A tryptophan at the very end of the chain is the most distinctive residue of this site on AL1_13060, a UPF0102 protein from Rikenellaceae. Here an 88-residue helical minibinder is mutated against it, and each variant is compared with the incumbent, the best design so far. All structures and binding effects are computed estimates that only experiments could confirm.

Target: MTAAAETGRAGERAATEYLRRAGYEICALNWRQGRYELDIVACREGVLHFVEVKTRRSGSLTPPEAAATQRKFRALSRAAACYLRTVGWEGEVQFDLAAAEAAADGSVRVELIENALEYNW

Starting binder: MSVFDEIRRLLRRYTGRADNFIRFFAALLEEADSAEEFAEEIVVVLRINGLRGAIEEFIEFYEENAGRFEALFEEAQERRRRRRRRRQ

This is the structural model for those sequences.
């Protein structure tokens, strides 16, 4: 397992814990069907949240960048459509970004940015 | 009036960002596997952006205009074929 993969897993675990503490019910983690992938699917107050996790190390000079943001959002939209069809969810949905920062001491800080897709249109 | 023009008109009743959504939908069309899948993806985008009021209206539009959506998809497929030939 590479250092980048370990950092990414730590970010995902921290984001999941953050969401649980904030009252979200976790519906799926690392959901896959064919080529479709969703990091976290969570529900709170009748809204289903598709949460993408972006993890970086503290002190990195290269911030997370969504240079292929539209391509990524198209992929997420297609994956979300597949998920919604599979589980039959008819309620509200939302796309969020969990920005995770991993420190050298192993701690991870999480910021949840709700409706992150609206800023990239 | 084109399909996209009519969708834009529909969306303007619900959001000030209709042109942004139309650009996004045009990109979805270029990667769609069928006209039906394209329409389903539009519904999802409307849901994840909080435009639930537009969904019922869009579904009615699609159902009344399925042939126009098929034609739109066929045009997109032809564009993909031309792009592949130019790259060779």
């Amino acid at each position: 397992m590479t250092a980048a993969a370990e950092t990414g897993r730590a970010g995902e675990r921290a984001a999941t814990e953050y969401l649980r503490r904030a009252g979200y019910e976790i519906c799926a983690l690392n959901w896959r069907q064919g080529r479709y992938e969703l990091d976290i699917v969570a529900c709170r107050e009748g809204v289903l949240h598709f949460v993408e996790v972006k993890t970086r190390r503290s002190g990195s000079l290269t911030p997370p960048e969504a240079a292929a943001t539209q391509r990524k959002f198209r992929a997420l939209s297609r994956a979300a459509a597949c998920y919604l069809r599979t589980v039959g969810w008819e309620g509200e949905v939302q796309f969020d970004l969990a920005a995770a920062e991993a420190a050298a001491d192993g701690s991870v800080r999480v910021e949840l940015i709700e409706n992150a897709l609206e800023y990239n249109w | 009036m084109s399909v996209f023009d009519e969708i834009r008109r529909l969306l303007r009743r619900y959001t000030g960002r209709a042109d942004n959504f139309i650009r996004f939908f045009a990109a979805l069309l270029e990667e769609a596997d069928s006209a039906e899948e394209f329409a389903e993806e539009i519904v999802v985008v409307l849901r994840i952006n909080g435009l639930r009021g537009a969904i019922e209206e869009f579904i009615e539009f699609y159902e009344e205009n399925a042939g126009r959506f098929e034609a739109l998809f066929e045009e997109a497929q032809e564009r993909r074929r031309r792009r592949r030939r130019r790259r060779q």

Every mutation is on the binder.

## Round 1: Glu41

p.Glu41Asp shortens a helix 3 glutamate that lies against the target's Arg78 and forms a salt bridge with it. Predicted binding strength is lower than the incumbent's. The variant has no reliable pose; perhaps a carboxylate held so near the backbone fits poorly here.

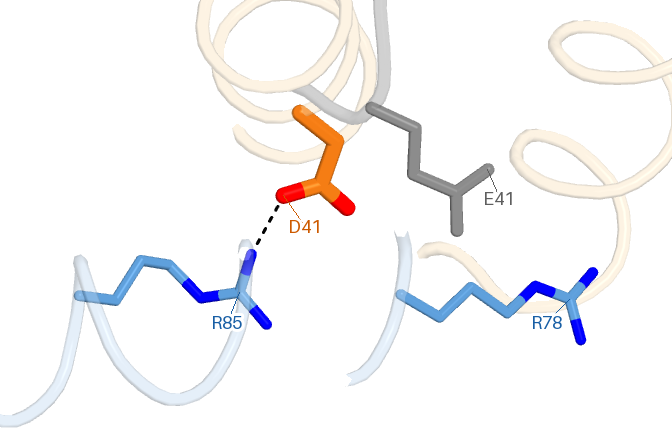
p.Glu41Asp near target Arg78 and Arg85, with the old side chain gray, the new one orange and target residues blue. Throughout, dashed lines are the polar contacts of just the one model drawn; the description keeps to bonds found in a majority of the models.

## Round 2: Asn49

p.Asn49Pro replaces a helix 3 residue that grazes the target's Glu118 and Trp121. Given proline, the binder is predicted to bind worse. Its placement becomes uncertain, and since proline lacks a backbone NH, it may disturb the helix.

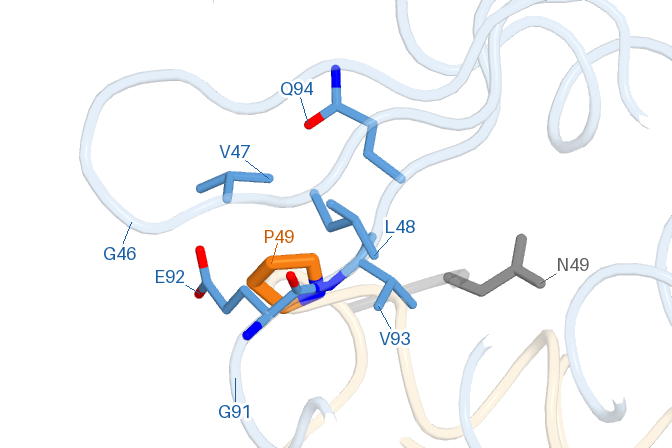
p.Asn49Pro laid onto the earlier pose, near target Gly46 to Leu48 and Gly91 to Gln94.

## Round 3: Ala27

p.Ala27Val enlarges a helix 2 residue that rests on the target's Arg74. Modelled recognition of the target is poorer. No dependable pose emerges, possibly because the branched side chain crowds the arginine.

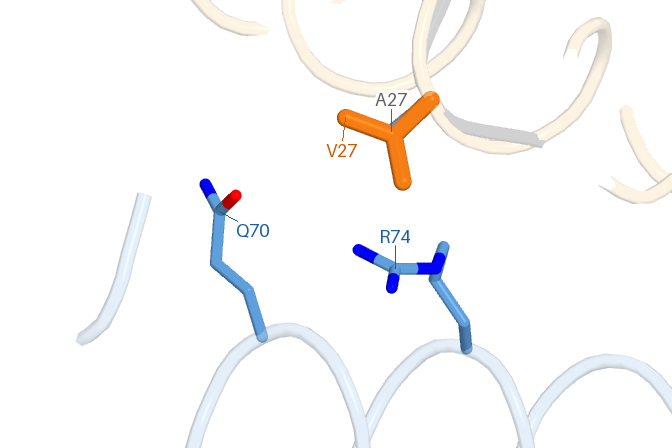
p.Ala27Val laid onto the earlier pose, beside target Gln70 and Arg74.

## Round 4: Ala27 and Glu40

p.Ala27Asp + p.Glu40Tyr changes that same alanine along with a glutamate salt-bridged to the target's Arg85. Against the incumbent, the prediction is worse. The pose is unresolved, and either crowding at position 27 or the missing charge at 40 could be responsible.

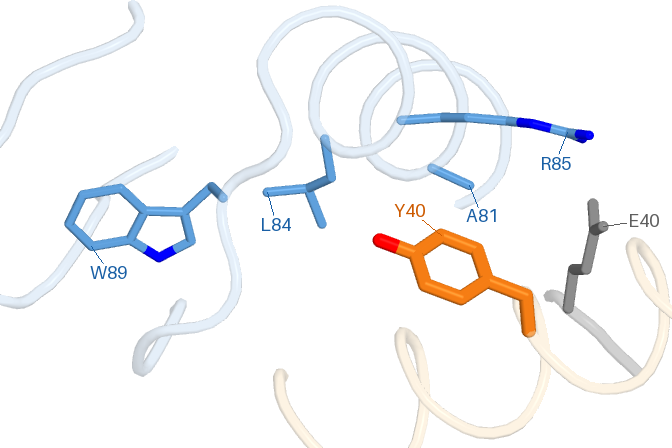
p.Glu40Tyr near target Ala81, Leu84, Arg85 and Trp89.

## Round 5: Ala27

p.Ala27Gly removes the methyl group touching the target's Arg74. This yields a predicted binder about equal to the incumbent, which stays. Glycine only brushes the arginine, suggesting that smallness matters more here than the contact itself.

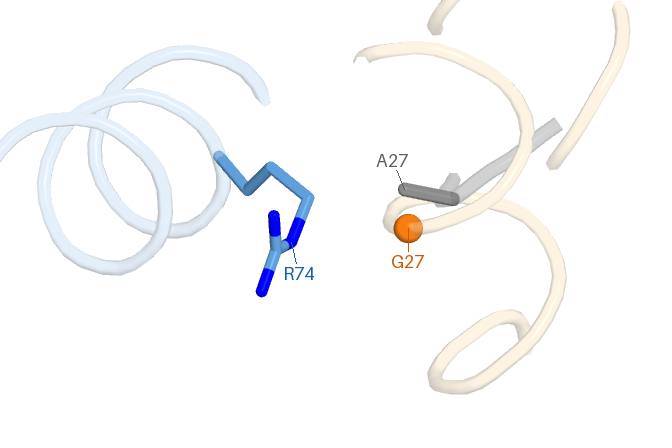
p.Ala27Gly beside target Arg74.

## Round 6: Ala32

p.Ala32Tyr puts an aromatic ring on a loop residue that just reaches the target's Arg78. Computed binding strength falls below the incumbent's. The variant cannot be placed with confidence; the turn may lack room for a ring.

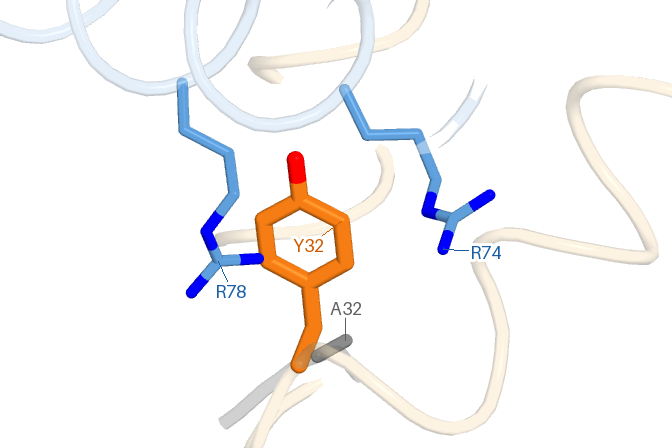
p.Ala32Tyr laid onto the earlier pose, near target Arg74 and Arg78.

## Round 7: Phe24

p.Phe24Trp expands a helix 2 ring nestled against the target's Phe73, Arg74 and Trp121. With tryptophan, the binder is expected to bind worse. There is no trustworthy pose, and the indole plausibly overfills a space that suits phenylalanine.

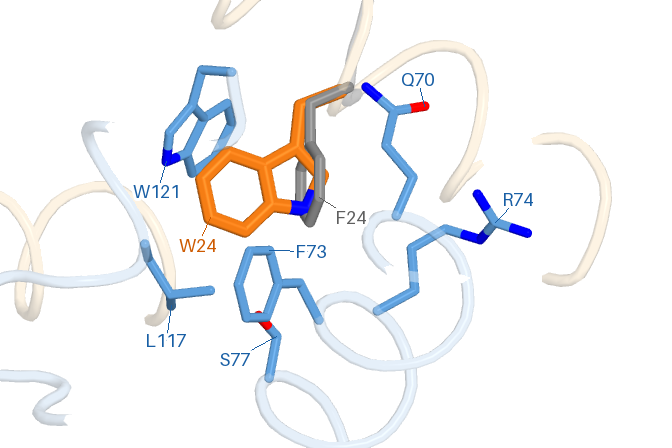
p.Phe24Trp laid onto the earlier pose, among target Gln70, Phe73, Arg74, Ser77, Leu117 and Trp121.

## Round 8: Glu31

p.Glu31Gly removes a helix 2 side chain that forms a salt bridge with the target's Arg74. Predicted recognition is poorer, with no settled pose. Losing the charge pair probably hurts, and glycine may also fray the end of the helix.

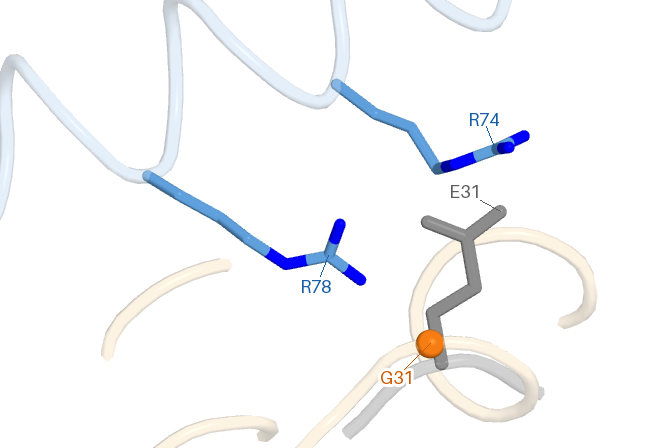
p.Glu31Gly near target Arg74 and Arg78.

## Round 9: Arg47

p.Arg47Phe replaces a helix 3 arginine that rests on the target's Val93 and hydrogen-bonds to the backbone of Trp89 and Gly91. The computed comparison favors the incumbent. The variant's placement is unclear, but phenylalanine cannot donate those hydrogen bonds, which may explain the drop.

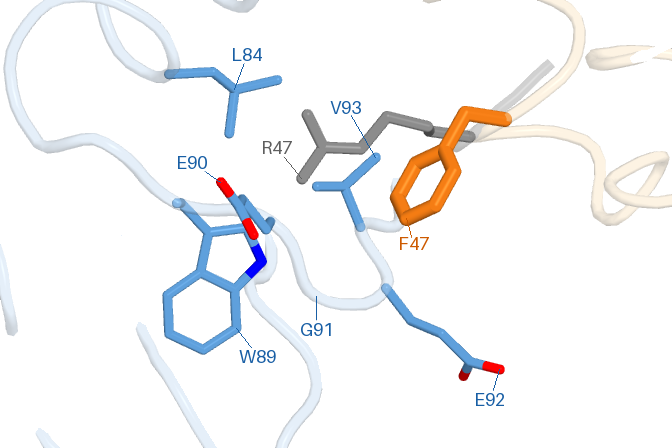
p.Arg47Phe near target Leu84 and Trp89 to Val93.

## Round 10: Arg52

p.Arg52Gln neutralizes a helix 4 residue that touches and salt-bridges the target's Glu92. This yields roughly equivalent predicted binding, and the incumbent stays. The charge pair may be dispensable, though the variant's uncertain pose makes that tentative.

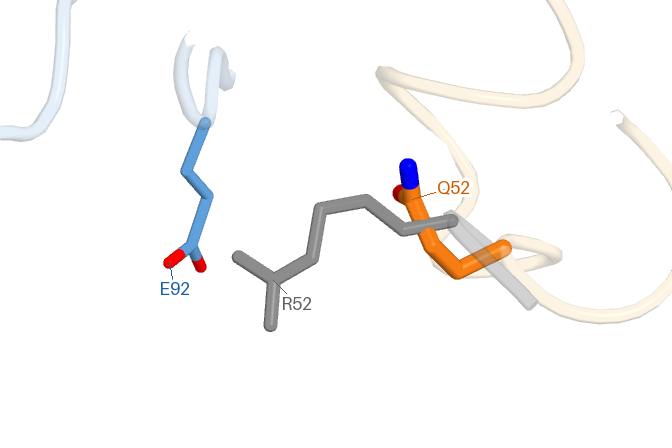
p.Arg52Gln beside target Glu92.

## Round 11: Val44

p.Val44Leu lengthens a helix 3 side chain sitting on the target's Ala81. Modelled binding strength seems lower than the incumbent's. No firm pose results; the helices may approach too closely here for leucine.

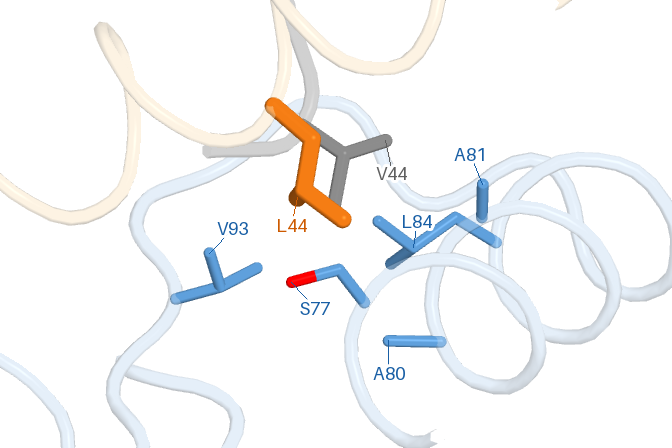
p.Val44Leu among target Ser77, Ala80, Ala81, Leu84 and Val93.

## Round 12: Arg47

p.Arg47Tyr revisits the arginine that reaches the target's Val93 and the backbone of Trp89 and Gly91. Given tyrosine, the binder is predicted to bind worse. The pose is again doubtful. Even with a hydroxyl, a rigid ring seems a poor substitute for a long, flexible hydrogen-bond donor.

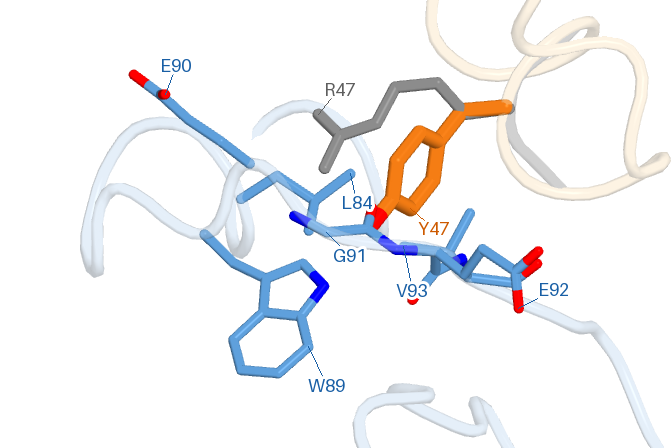
p.Arg47Tyr laid onto the earlier pose, near target Leu84 and Trp89 to Val93.

## Round 13: Ile55

p.Ile55Glu puts a charge on a helix 4 position with no consistent target contact. Predicted recognition is better, and the variant becomes the incumbent. Glu55 makes no steady contact either, but the binder's Asn49 gains a hydrogen bond to the target's Trp121. The benefit is presumably indirect, perhaps a shift in how the helices settle.

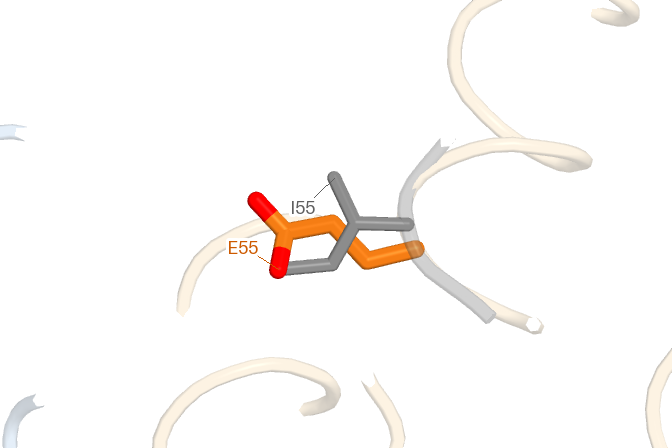
p.Ile55Glu, with no target residue close enough to draw.

## Round 14: Phe21 and Ile48

p.Phe21Ile + p.Ile48Gly shrinks a helix 2 residue lying on the target's Trp121 and a helix 3 residue lying on its Val93 and Phe95. The prediction beats the incumbent, so both mutations carry forward.

Ile21 still meets Trp121, while Gly48 only skims the target's Val93, Gln94, Phe95 and Asn115. The binder's Val44 gains packing against Leu84 and Phe95, and its Arg52 against Glu92, although its Arg17 loses a hydrogen bond to the Trp121 backbone. Less bulk may let helix 3 sit closer, but neither mutation is tested alone.

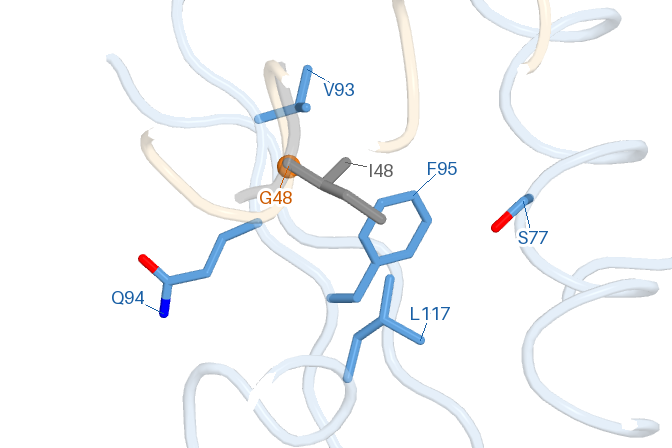
p.Ile48Gly near target Ser77, Val93, Gln94, Phe95 and Leu117.

## Round 15: Glu41

p.Glu41Asp returns on the updated incumbent, where the glutamate rests on the target's Arg78 without a salt bridge. It yields a far looser predicted binder, again with no reliable pose. Keeping the charge evidently isn't enough; aspartate may pack poorly and is a weak helix former.

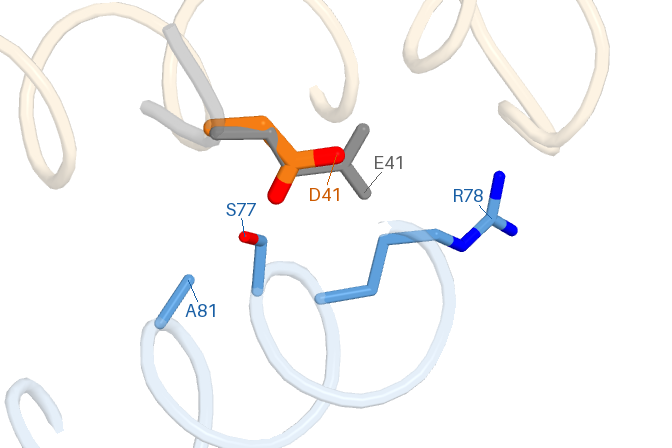
p.Glu41Asp near target Ser77, Arg78 and Ala81.

## Round 16: Arg17

p.Arg17Gln neutralizes a loop residue that leans on the target's Trp121. Predicted binding strength is higher, making this the new incumbent. Glutamine keeps the same packing, so the contacts don't explain the gain. Shedding positive charge might help against an arginine-rich site.

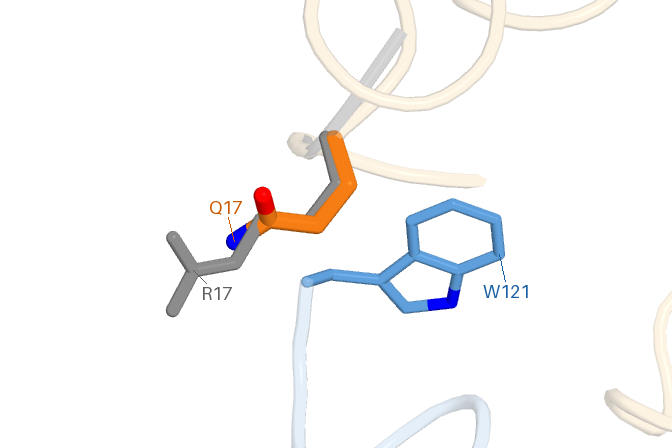
p.Arg17Gln beside target Trp121.

## Round 17: Glu41

p.Glu41Thr removes a glutamate that, in this incumbent, both touches and salt-bridges the target's Arg78. With threonine, the binder is expected to bind better, and the mutation is kept. Thr41 sits against the target's Ser77 and Arg78, and the binder's Glu31 gains packing on Arg74. Taken with the aspartate results, this suggests that a compact, neutral fit matters more here than charge.

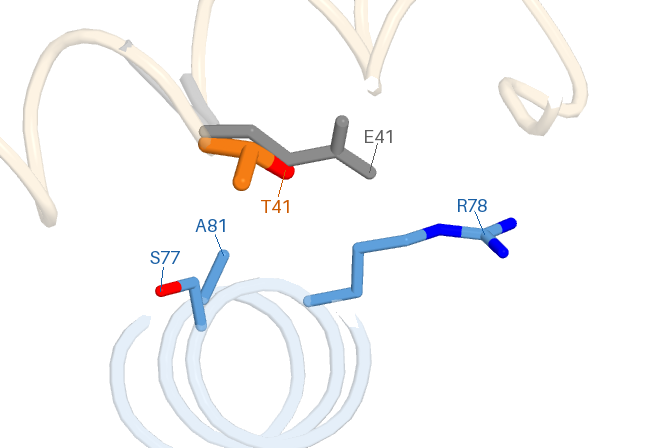
p.Glu41Thr near target Ser77, Arg78 and Ala81.

## Round 18: Arg87

p.Arg87Ala trims a residue near the end of helix 4 that has no regular contact with the target. Modelled recognition is about the same, so the incumbent stays. Alanine makes no steady contact either, as expected of a position outside the interface.

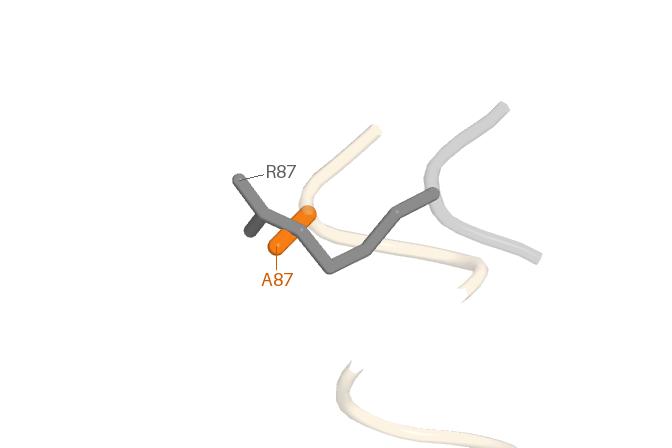
p.Arg87Ala, with no target residue near enough to draw.

## What this target wants

The best design comes from round 17 and carries p.Arg17Gln + p.Phe21Ile + p.Glu41Thr + p.Ile48Gly + p.Ile55Glu. Its predicted binding is far better than the starting binder's, and its interface is modelled with confidence.

Final binder: MSVFDEIRRLLRRYTGQADNIIRFFAALLEEADSAEEFAETIVVVLRGNGLRGAEEEFIEFYEENAGRFEALFEEAQERRRRRRRRRQ

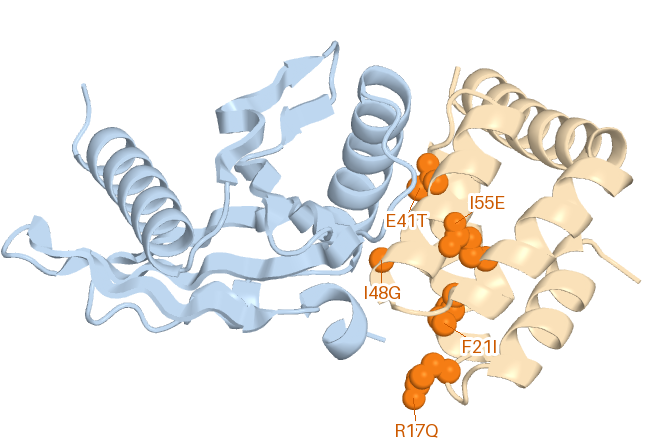
The whole final complex, with the target pale blue, the binder pale orange and side chains that differ from the start as orange spheres.

The predictions favor a binder that surrounds the target's Trp121, here with Gln17, Asn20, Ile21, Phe24, Val45 and Asn49. Phe24 also reaches the target's Gln70, Phe73, Arg74 and Leu117, and fares better than tryptophan.

They favor acidic partners for the target's arginines: Glu31 for Arg74, Asp33 for Arg35 and Arg78, Glu37 for Arg78, and Glu40 for Arg85. Of these, only Glu31 is tested alone.

Where the chains meet closely, compact side chains do best: alanine or glycine at binder position 27, threonine at 41, and valine at 44, against the target's Ala81, Leu84 and Phe95. Glycine at 48 is supported only together with Ile21. Arginine at 47 outperforms both aromatics tried, though in the final model it keeps only its packing on the target's Val93.

The predictions argue against extra bulk at binder positions 24, 27, 32 and 44, glycine at 31, aspartate at 41 and proline at 49.